The target is the small subunit of 3-phenylpropionate/cinnamic acid dioxygenase from Actinomycetes.

Target sequence: MSADARLRLLLDRTEISDLLVRFARCLDERDFAGYAALFTDDCWLRLPGAEHRRRPGLAEFVAADLGRYHRTQHLSTNHQVEVHEGGDGDTASSRSYLYAVHLRSAEDPTDWWSVGGWYDNTYRREGGVWRIHTVEATPIWIGEGKQRPGNAG

Starting nanobody, numbered sequentially along the chain: QVQLVESGGGLVQPGGSLRLSCAASGFALFMFGMNWVRQPPGKGLEWVSGINRNGGKTVYADSVEGRFTIIRDNDKKMVYLQMTSLKTEDTAVYYCAKDAEPGGSGGGGDIDHEGQGTQVTVSS

Computed backbone of the complex, before any changes:
């Protein structure tokens, strides 16, 4: 592999890993329009509780899902990226680990649930820009905060 | 897409038994509490039974407690309602229903999806 080819691969891997970071950040910071902009027009998201096809309506879909929580924190780790060079355009795939905490109220930070597992994603380069094409969540385990004993008041 | 497909309904005499089945797909069943709800003729929906995500806690409406048993099989993606000692008052369309929020709920409070239903008719 030439030095130029290695540099291009490094840049592609870095850009795809940044998409995974922005995926998490947009959700947690409630930038749902920015979230939708990360995707191709023909995207397909398969999340643990529901799925969504195509970019239209995607921002509203995730806003409705996350709007029931006071705050969320999505941790994206262990990024495993493969770039697939093609004659007409490049594609890529990744697996990353998912850990997401959902806090139900501001008044009780022990009132949360979490999911652990991984995402299997595909990507497509469009006009020089990598975008997320598909997301498939594979949940493995769930965690919950401790329930508060009785009414303290 | 979330799909819940009920089956096993039918015509049965008072005192008889039926087992309803619910095939779940399009979501991670093991993360969610599940419910049975029913709609008697000319009435609104009423909650019948619930089960938490791993099956460790079950709850029942007073009218069916001791007669109905809710069961889940997460590996096969199935939920069941075993009904015994059926009464004419149990005549209804029965729906399998998914809790909206993961996290071990069993009480039927926030349901976001239900299936097409299966008819149970209890008459002589």
């Amino acid at each position: 592999m030439s030095a130029d080819a290695r540099l291009r691969l490094l840049l592609d891997r870095t850009e795809i890993s940044d998409l995974l970071v922005r995926f998490a950040r947009c959700l947690d910071e409630r930038d749902f329009a920015g979230y939708a902009a990360l995707f191709t027009d023909d995207c397909w998201l398969r999340l643990p509780g529901a799925e969504h096809r195509r970019r239209p309506g995607l921002a509203e879909f995730v806003a409705a899902d996350l709007g029931r929580y006071h705050r969320t924190q999505h941790l994206s780790t262990n990024h495993q990226v493969e770039v697939h060079e093609g004659g007409d355009g490049d594609t890529a795939s990744s697996r990353s680990y998912l850990y997401a905490v959902h806090l139900r109220s501001a008044e009780d930070p022990t009132d949360w649930w979490s999911v652990g597992g991984w995402y299997d994603n595909t990507y497509r380069r469009e006009g020089g820009v990598w975008r997320i094409h598909t997301v498939e969540a594979t949940p493995i385990w769930i965690g919950e905060g401790k329930q508060r004993p009785g009414n303290a008041g | 897409q979330v799909q819940l497909v009920e089956s096993g309904g039918g015509l049965v005499q008072p005192g008889g038994s039926l087992r309803l089945s619910c095939a779940a797909s399009g979501f991670a069943l093991f993360m969610f509490g599940m419910n049975w709800v029913r709609q008697p003729p000319g009435k609104g929906l009423e909650w019948v039974s619930g089960i938490n995500r791993n099956g460790g806690k079950t709850v029942y409406a007073d009218s069916v407690e001791g007669r109905f048993t809710i069961i889940r099989d997460n590996d096969k993606k199935m939920v069941y309602l075993q009904m015994t000692s059926l009464k004419t008052e149990d005549t209804a369309v029965y729906y399998c229903a998914k809790d909206a929020e993961p996290g071990g709920s069993g009480g039927g409070g926030d349901i976001d999806h239900e299936g097409q239903g299966t008819q149970v008719t209890v008459s002589s």

Structures and outcomes alike are computed, so a prediction, not an assay, decides each verdict.

Trial 1 makes F32Y and E101F. Binder Phe32 rests on target Gly49, while binder Glu101 lies against target Tyr69 and forms a salt bridge with target Arg104. Compared with the running best, here the starting design, predicted binding is far worse. The binder cannot be placed reliably. Losing the charge pair is a plausible cause, though the added hydroxyl at position 32 may contribute.

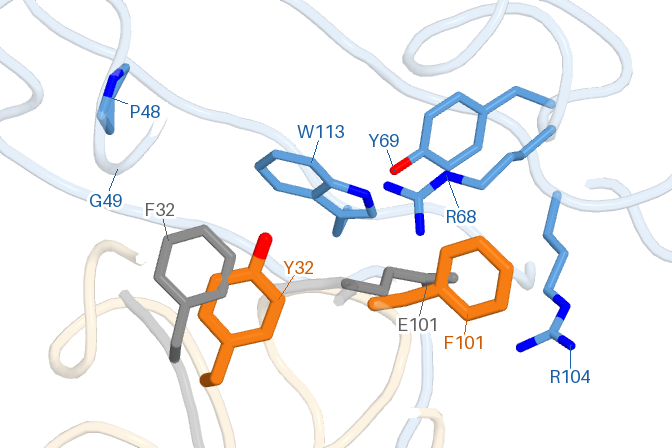
E101F and F32Y near target Gly49, Tyr69 and Arg104, with old side chains gray, new ones orange and target residues blue. Here and below, any dashes link polar atoms that lie close in one sampled model; a bond that most other predictions lack is treated as absent in the text.

Trial 2 pairs F27I with E101Q. Binder Phe27 touches target Gly49, and Glu101 is the partner of target Arg104. As I read the prediction, the pair is a large loss for binding. No dependable complex emerges. Glutamine keeps roughly the shape of glutamate, which suggests the charge matters, but the missing ring at position 27 could also be responsible.

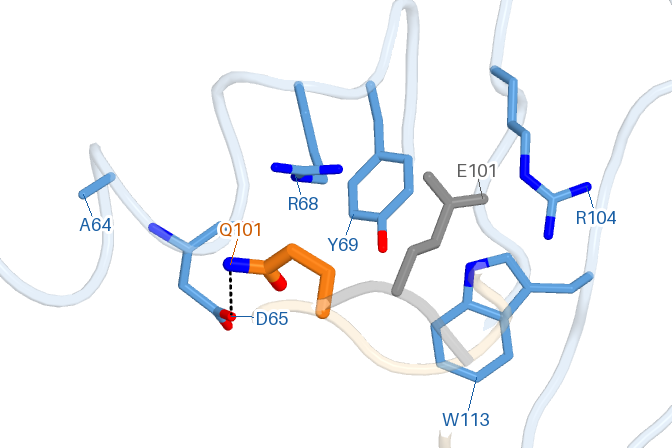
E101Q beside target Arg68, Tyr69 and Arg104.

Trial 3 applies F32S and E101G, at the binder's contacts with target Gly49 and with target Tyr69 and Arg104, respectively. Swapped into the running best, the edits severely impair modelled binding. The binder's placement is uncertain, perhaps because an aromatic surface and a salt bridge go at once.

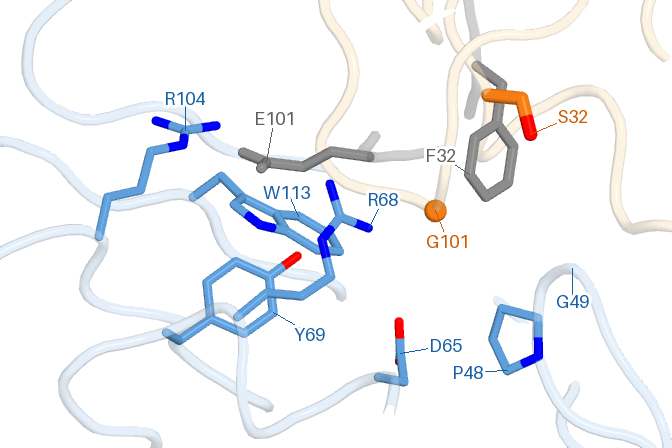
E101G and F32S with target Pro48, Gly49, Tyr69 and Arg104.

Trial 4 combines F30I and E101M. Binder Phe30 covers Pro139 and Ile140 on a target strand, and Glu101 meets Tyr69 and Arg104 in the target's loops. With these edits, predicted affinity falls sharply, and there is no trustworthy pose to inspect. Methionine offers length but no charge. Removal of Glu101 is the common thread so far, although a second edit always accompanies it.

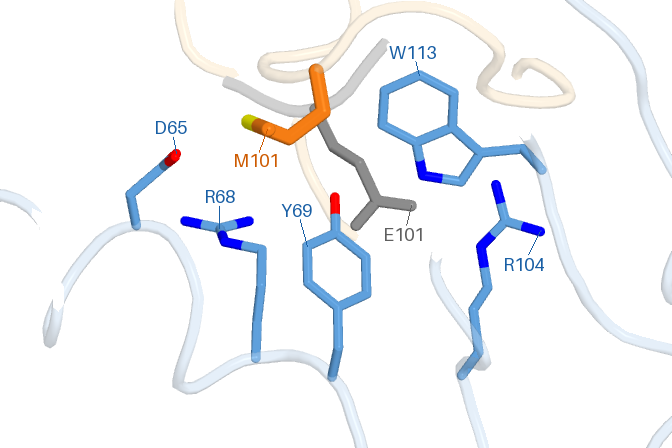
E101M among target Arg68, Tyr69, Arg104 and Trp113.

Trial 5 introduces G33A and G103A. Binder Gly33 has no steady contact, and Gly103, in the binder's third variable loop, only grazes target Arg104, Ile142 and Glu144. On evaluation, this binder is predicted to bind much more strongly than the running best, and both edits are carried forward.

Ala103 now sits against target Trp113 and Glu144, while Ala33 still has no lasting partner on the target. The methyl group at position 103 probably fills a small space at the interface. Either alanine may also steady the backbone, since alanine is less flexible than glycine, so the credit stays with the pair.

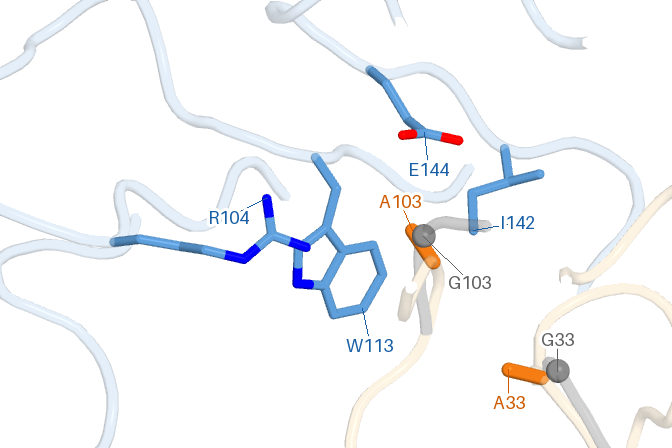
G103A and G33A with target Arg104, Trp113, Ile142 and Glu144.

Trial 6 makes A103P and S105P. Binder Ala103 contacts target Trp113 and Glu144, whereas Ser105 holds no steady contact. The variant is expected to bind the target far worse. Pro103 keeps the same partners, and Pro105 brushes target Gly150 and Asn151. However, binder Pro102 loses its backbone hydrogen bond to target Arg104, and binder Asp110 loses the salt bridge it makes to target Arg68 in the running best. The added prolines likely restrict the loop to a less suitable shape.

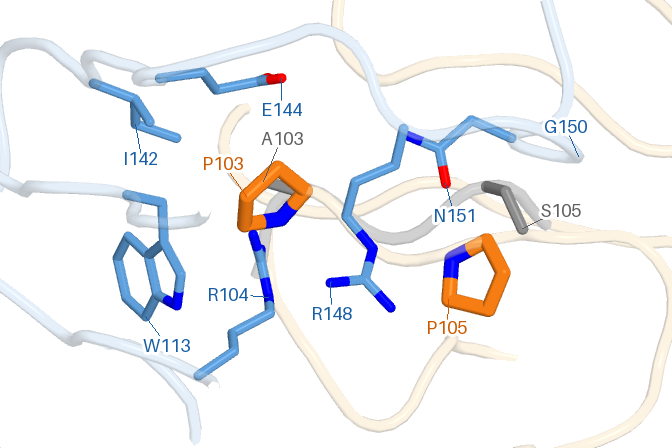
A103P and S105P near target Trp113, Glu144, Gly150 and Asn151.

Trial 7 tests G56A and S105G, at binder positions with no consistent target contact. Set against the running best, computed binding is about equivalent, and neither edit is kept. The new residues do not engage the target either, which may be why these small changes are tolerated.

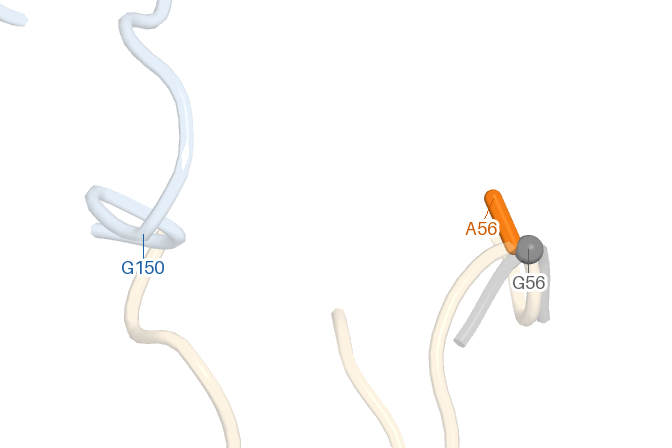
G56A shown with target Gly150.

Trial 8 brings in A28F and G107S. Binder Ala28 touches target Pro48 and Pro139 and shares a backbone-to-backbone hydrogen bond with that Pro48. Binder Gly107 has no stable contact. The way I see it, the pair is a predicted gain for binding, and both edits join the running best.

Phe28 keeps the same bond and neighbors, Ser107 gains no steady contact, and binder Phe30 gives up a contact with target Trp141. The contacts alone do not explain the gain. An aromatic ring may cover the target's prolines more fully than a methyl group, but its effect is not separated from that of G107S.

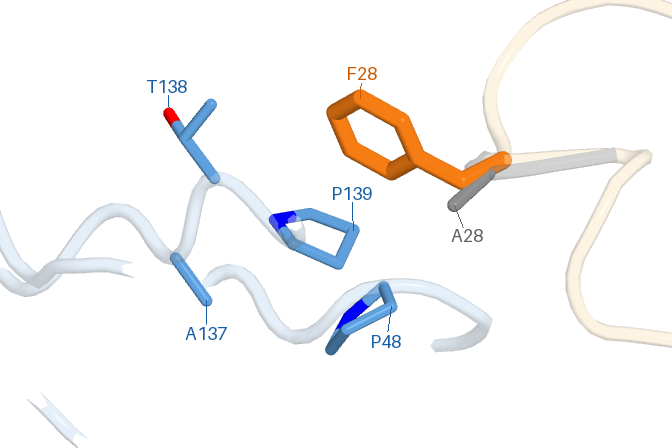
A28F beside target Pro48, Ala137, Thr138 and Pro139.

Trial 9 applies E101Y and D110V. Binder Glu101 now lies against target Arg68 and Tyr69, hydrogen-bonds to that tyrosine and pairs with target Arg104. Binder Asp110 pairs with target Arg68. Placed in the running best, the edits weaken predicted binding. Tyr101 retains only the contact with target Arg68, Val110 disengages, and binder Phe30 leaves target Ile142. The likely cost is that neutral side chains cannot complement the target's arginines.

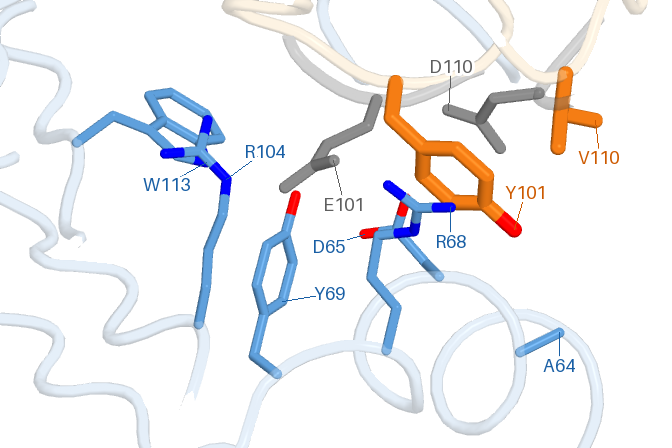
E101Y and D110V with target Arg68, Tyr69 and Arg104.

Trial 10 pairs F28L with D110S. Binder Phe28 spans target Pro48 and Pro139, and Asp110 bridges to target Arg68. With this pair, modelled affinity drops steeply. Leu28 reaches only target Pro139 and loses the backbone hydrogen bond, while Ser110 has no steady partner. Binder Phe30 also comes off target Pro139 and Ile142, and binder Met31 off target Val115. Both alanine and phenylalanine support the backbone bond, so leucine's branched shape may fit poorly, though the lost salt bridge could matter as much.

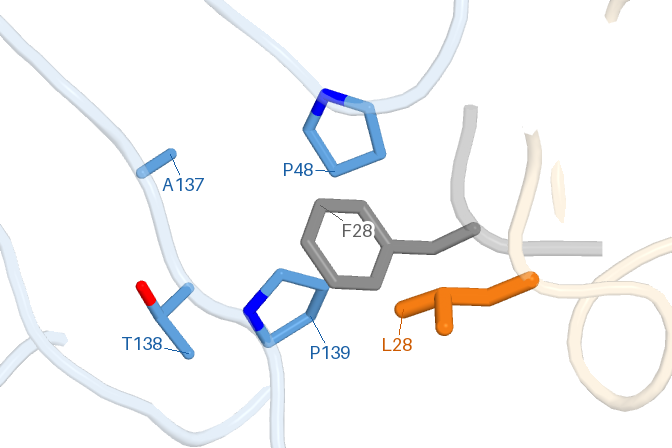
F28L near target Pro48 and Pro139.

Trial 11 makes M31W and R53N. Binder Met31 nestles among target Pro48, Val115, Pro139 and Ile142. Binder Arg53 leans on target Ile142 and forms a salt bridge with target Glu144. Once evaluated, this binder is expected to bind much more weakly than the running best. No reliable arrangement is found. Tryptophan may be too bulky for a site that suits flexible methionine, and asparagine lacks arginine's reach and charge.

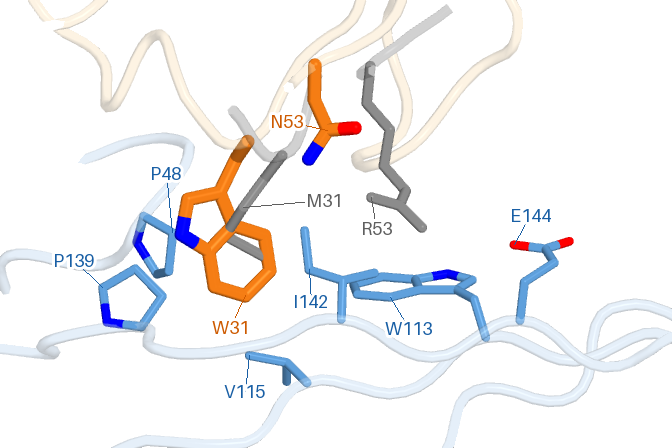
M31W and R53N with target Pro48, Val115, Pro139, Ile142 and Glu144.

Trial 12 combines K98N and P102F. Binder Lys98 touches target Gly49, while Pro102 rests on target Trp113 and hydrogen-bonds through its backbone to target Arg104. The variant is predicted to bind far worse. Neither new residue holds a contact, and the binder shifts.

The backbone bonds from binder Phe28 to target Pro48 and from binder Ala103 to target Arg104 disappear. Binder Phe30 picks up target Trp141, and binder Arg53 reaches target Trp113 but ends up near the like charge of target Arg104. Proline may help shape the loop, although K98N could also drive the movement.

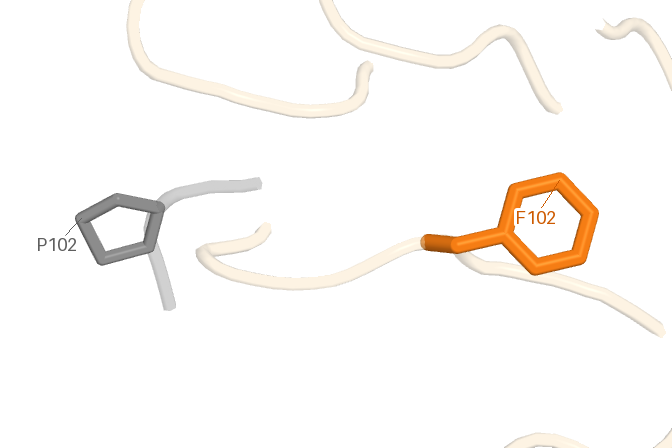
P102F, with the old binder overlaid on the new pose and no target residues drawn.

Trial 13 introduces F32L and A103R. Binder Phe32 covers target Pro48 and Gly49. Binder Ala103 meets target Trp113 and Glu144, with a backbone bond to target Arg104. Judged against the running best, computed binding is far worse. Leu32 only skims target Gly49, and the pose moves, bringing binder Arg103 near target Arg68 and binder Arg53 near target Arg104.

Binder Asp99 gains a salt bridge to target Arg68, but Phe28 in the binder loses its backbone bond and Pro102 leaves target Trp113. A long positive side chain probably suits this tight, arginine-flanked site poorly, and losing the ring at position 32 may add to the cost.

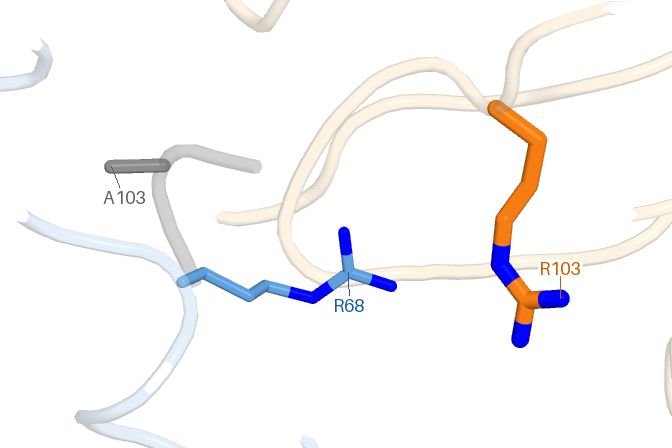
A103R and target Arg68, with the old binder overlaid on the new pose.

Trial 14 tests E101V and P102A. Both binder residues bond to target Arg104, with Glu101 also contacting target Arg68 and Tyr69, and Pro102 target Trp113. To my eye, the prediction is a large loss for binding. Val101 still touches target Arg68 and Tyr69, and Ala102 still touches target Trp113, but the salt bridge and both hydrogen bonds are gone. Surface contact alone seems insufficient here.

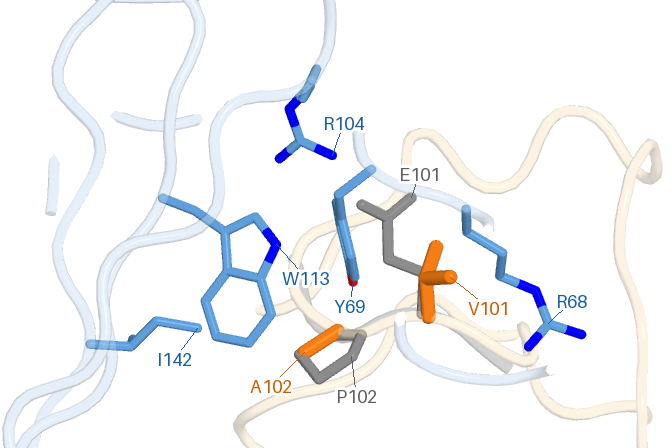
E101V and P102A among target Arg68, Tyr69, Arg104 and Trp113.

Trial 15 applies R53Y and G106R. Binder Arg53 contacts target Ile142 and pairs with target Glu144, while Gly106 has no regular partner. Swapped into the running best, the edits impair predicted binding. Tyr53 touches both target residues without a salt bridge, and Arg106 finds no steady contact. Binder Ala103 loses its bond to target Arg104 and its contact with target Glu144. The missing charge pair, a disturbed loop or both may be responsible.

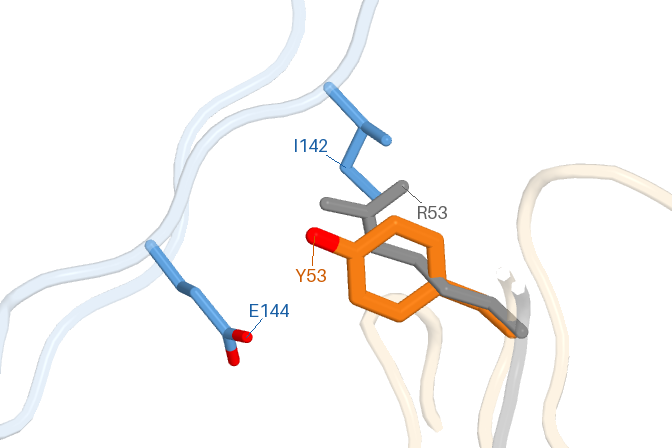
R53Y beside target Ile142 and Glu144.

The overall best is the design from trial 8, carrying A28F, G33A, G103A and G107S. Its interface is confidently modelled, and it is predicted to bind far better than the start.

Final sequence: QVQLVESGGGLVQPGGSLRLSCAASGFFLFMFAMNWVRQPPGKGLEWVSGINRNGGKTVYADSVEGRFTIIRDNDKKMVYLQMTSLKTEDTAVYYCAKDAEPAGSGSGGDIDHEGQGTQVTVSS

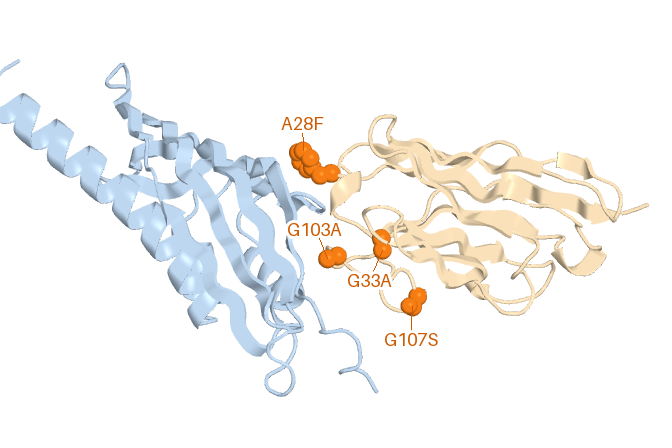
The whole final complex, with the target pale blue, the binder pale orange and side chains that differ from the start as orange spheres.

The predictions favor a hydrophobic binder patch of Phe28, Phe30, Met31 and Phe32 over target Pro48, Gly49, Val115 and the strand from Pro139 to Ile142, with a backbone hydrogen bond from position 28 to target Pro48. Around it they favor complementary charges: binder Glu101 with target Arg104, binder Asp110 with target Arg68, and binder Arg53 with target Glu144. Compact residues suit binder positions 102 and 103, where proline and alanine rest on target Trp113 and offer their backbones to target Arg104.

Because the edits come in pairs, each single-position preference remains an inference. With that limit, the predictions argue against neutralizing those charges, trading the patch's rings for smaller side chains, placing bulky residues at binder positions 31, 102 or 103, and adding prolines at 103 and 105 together.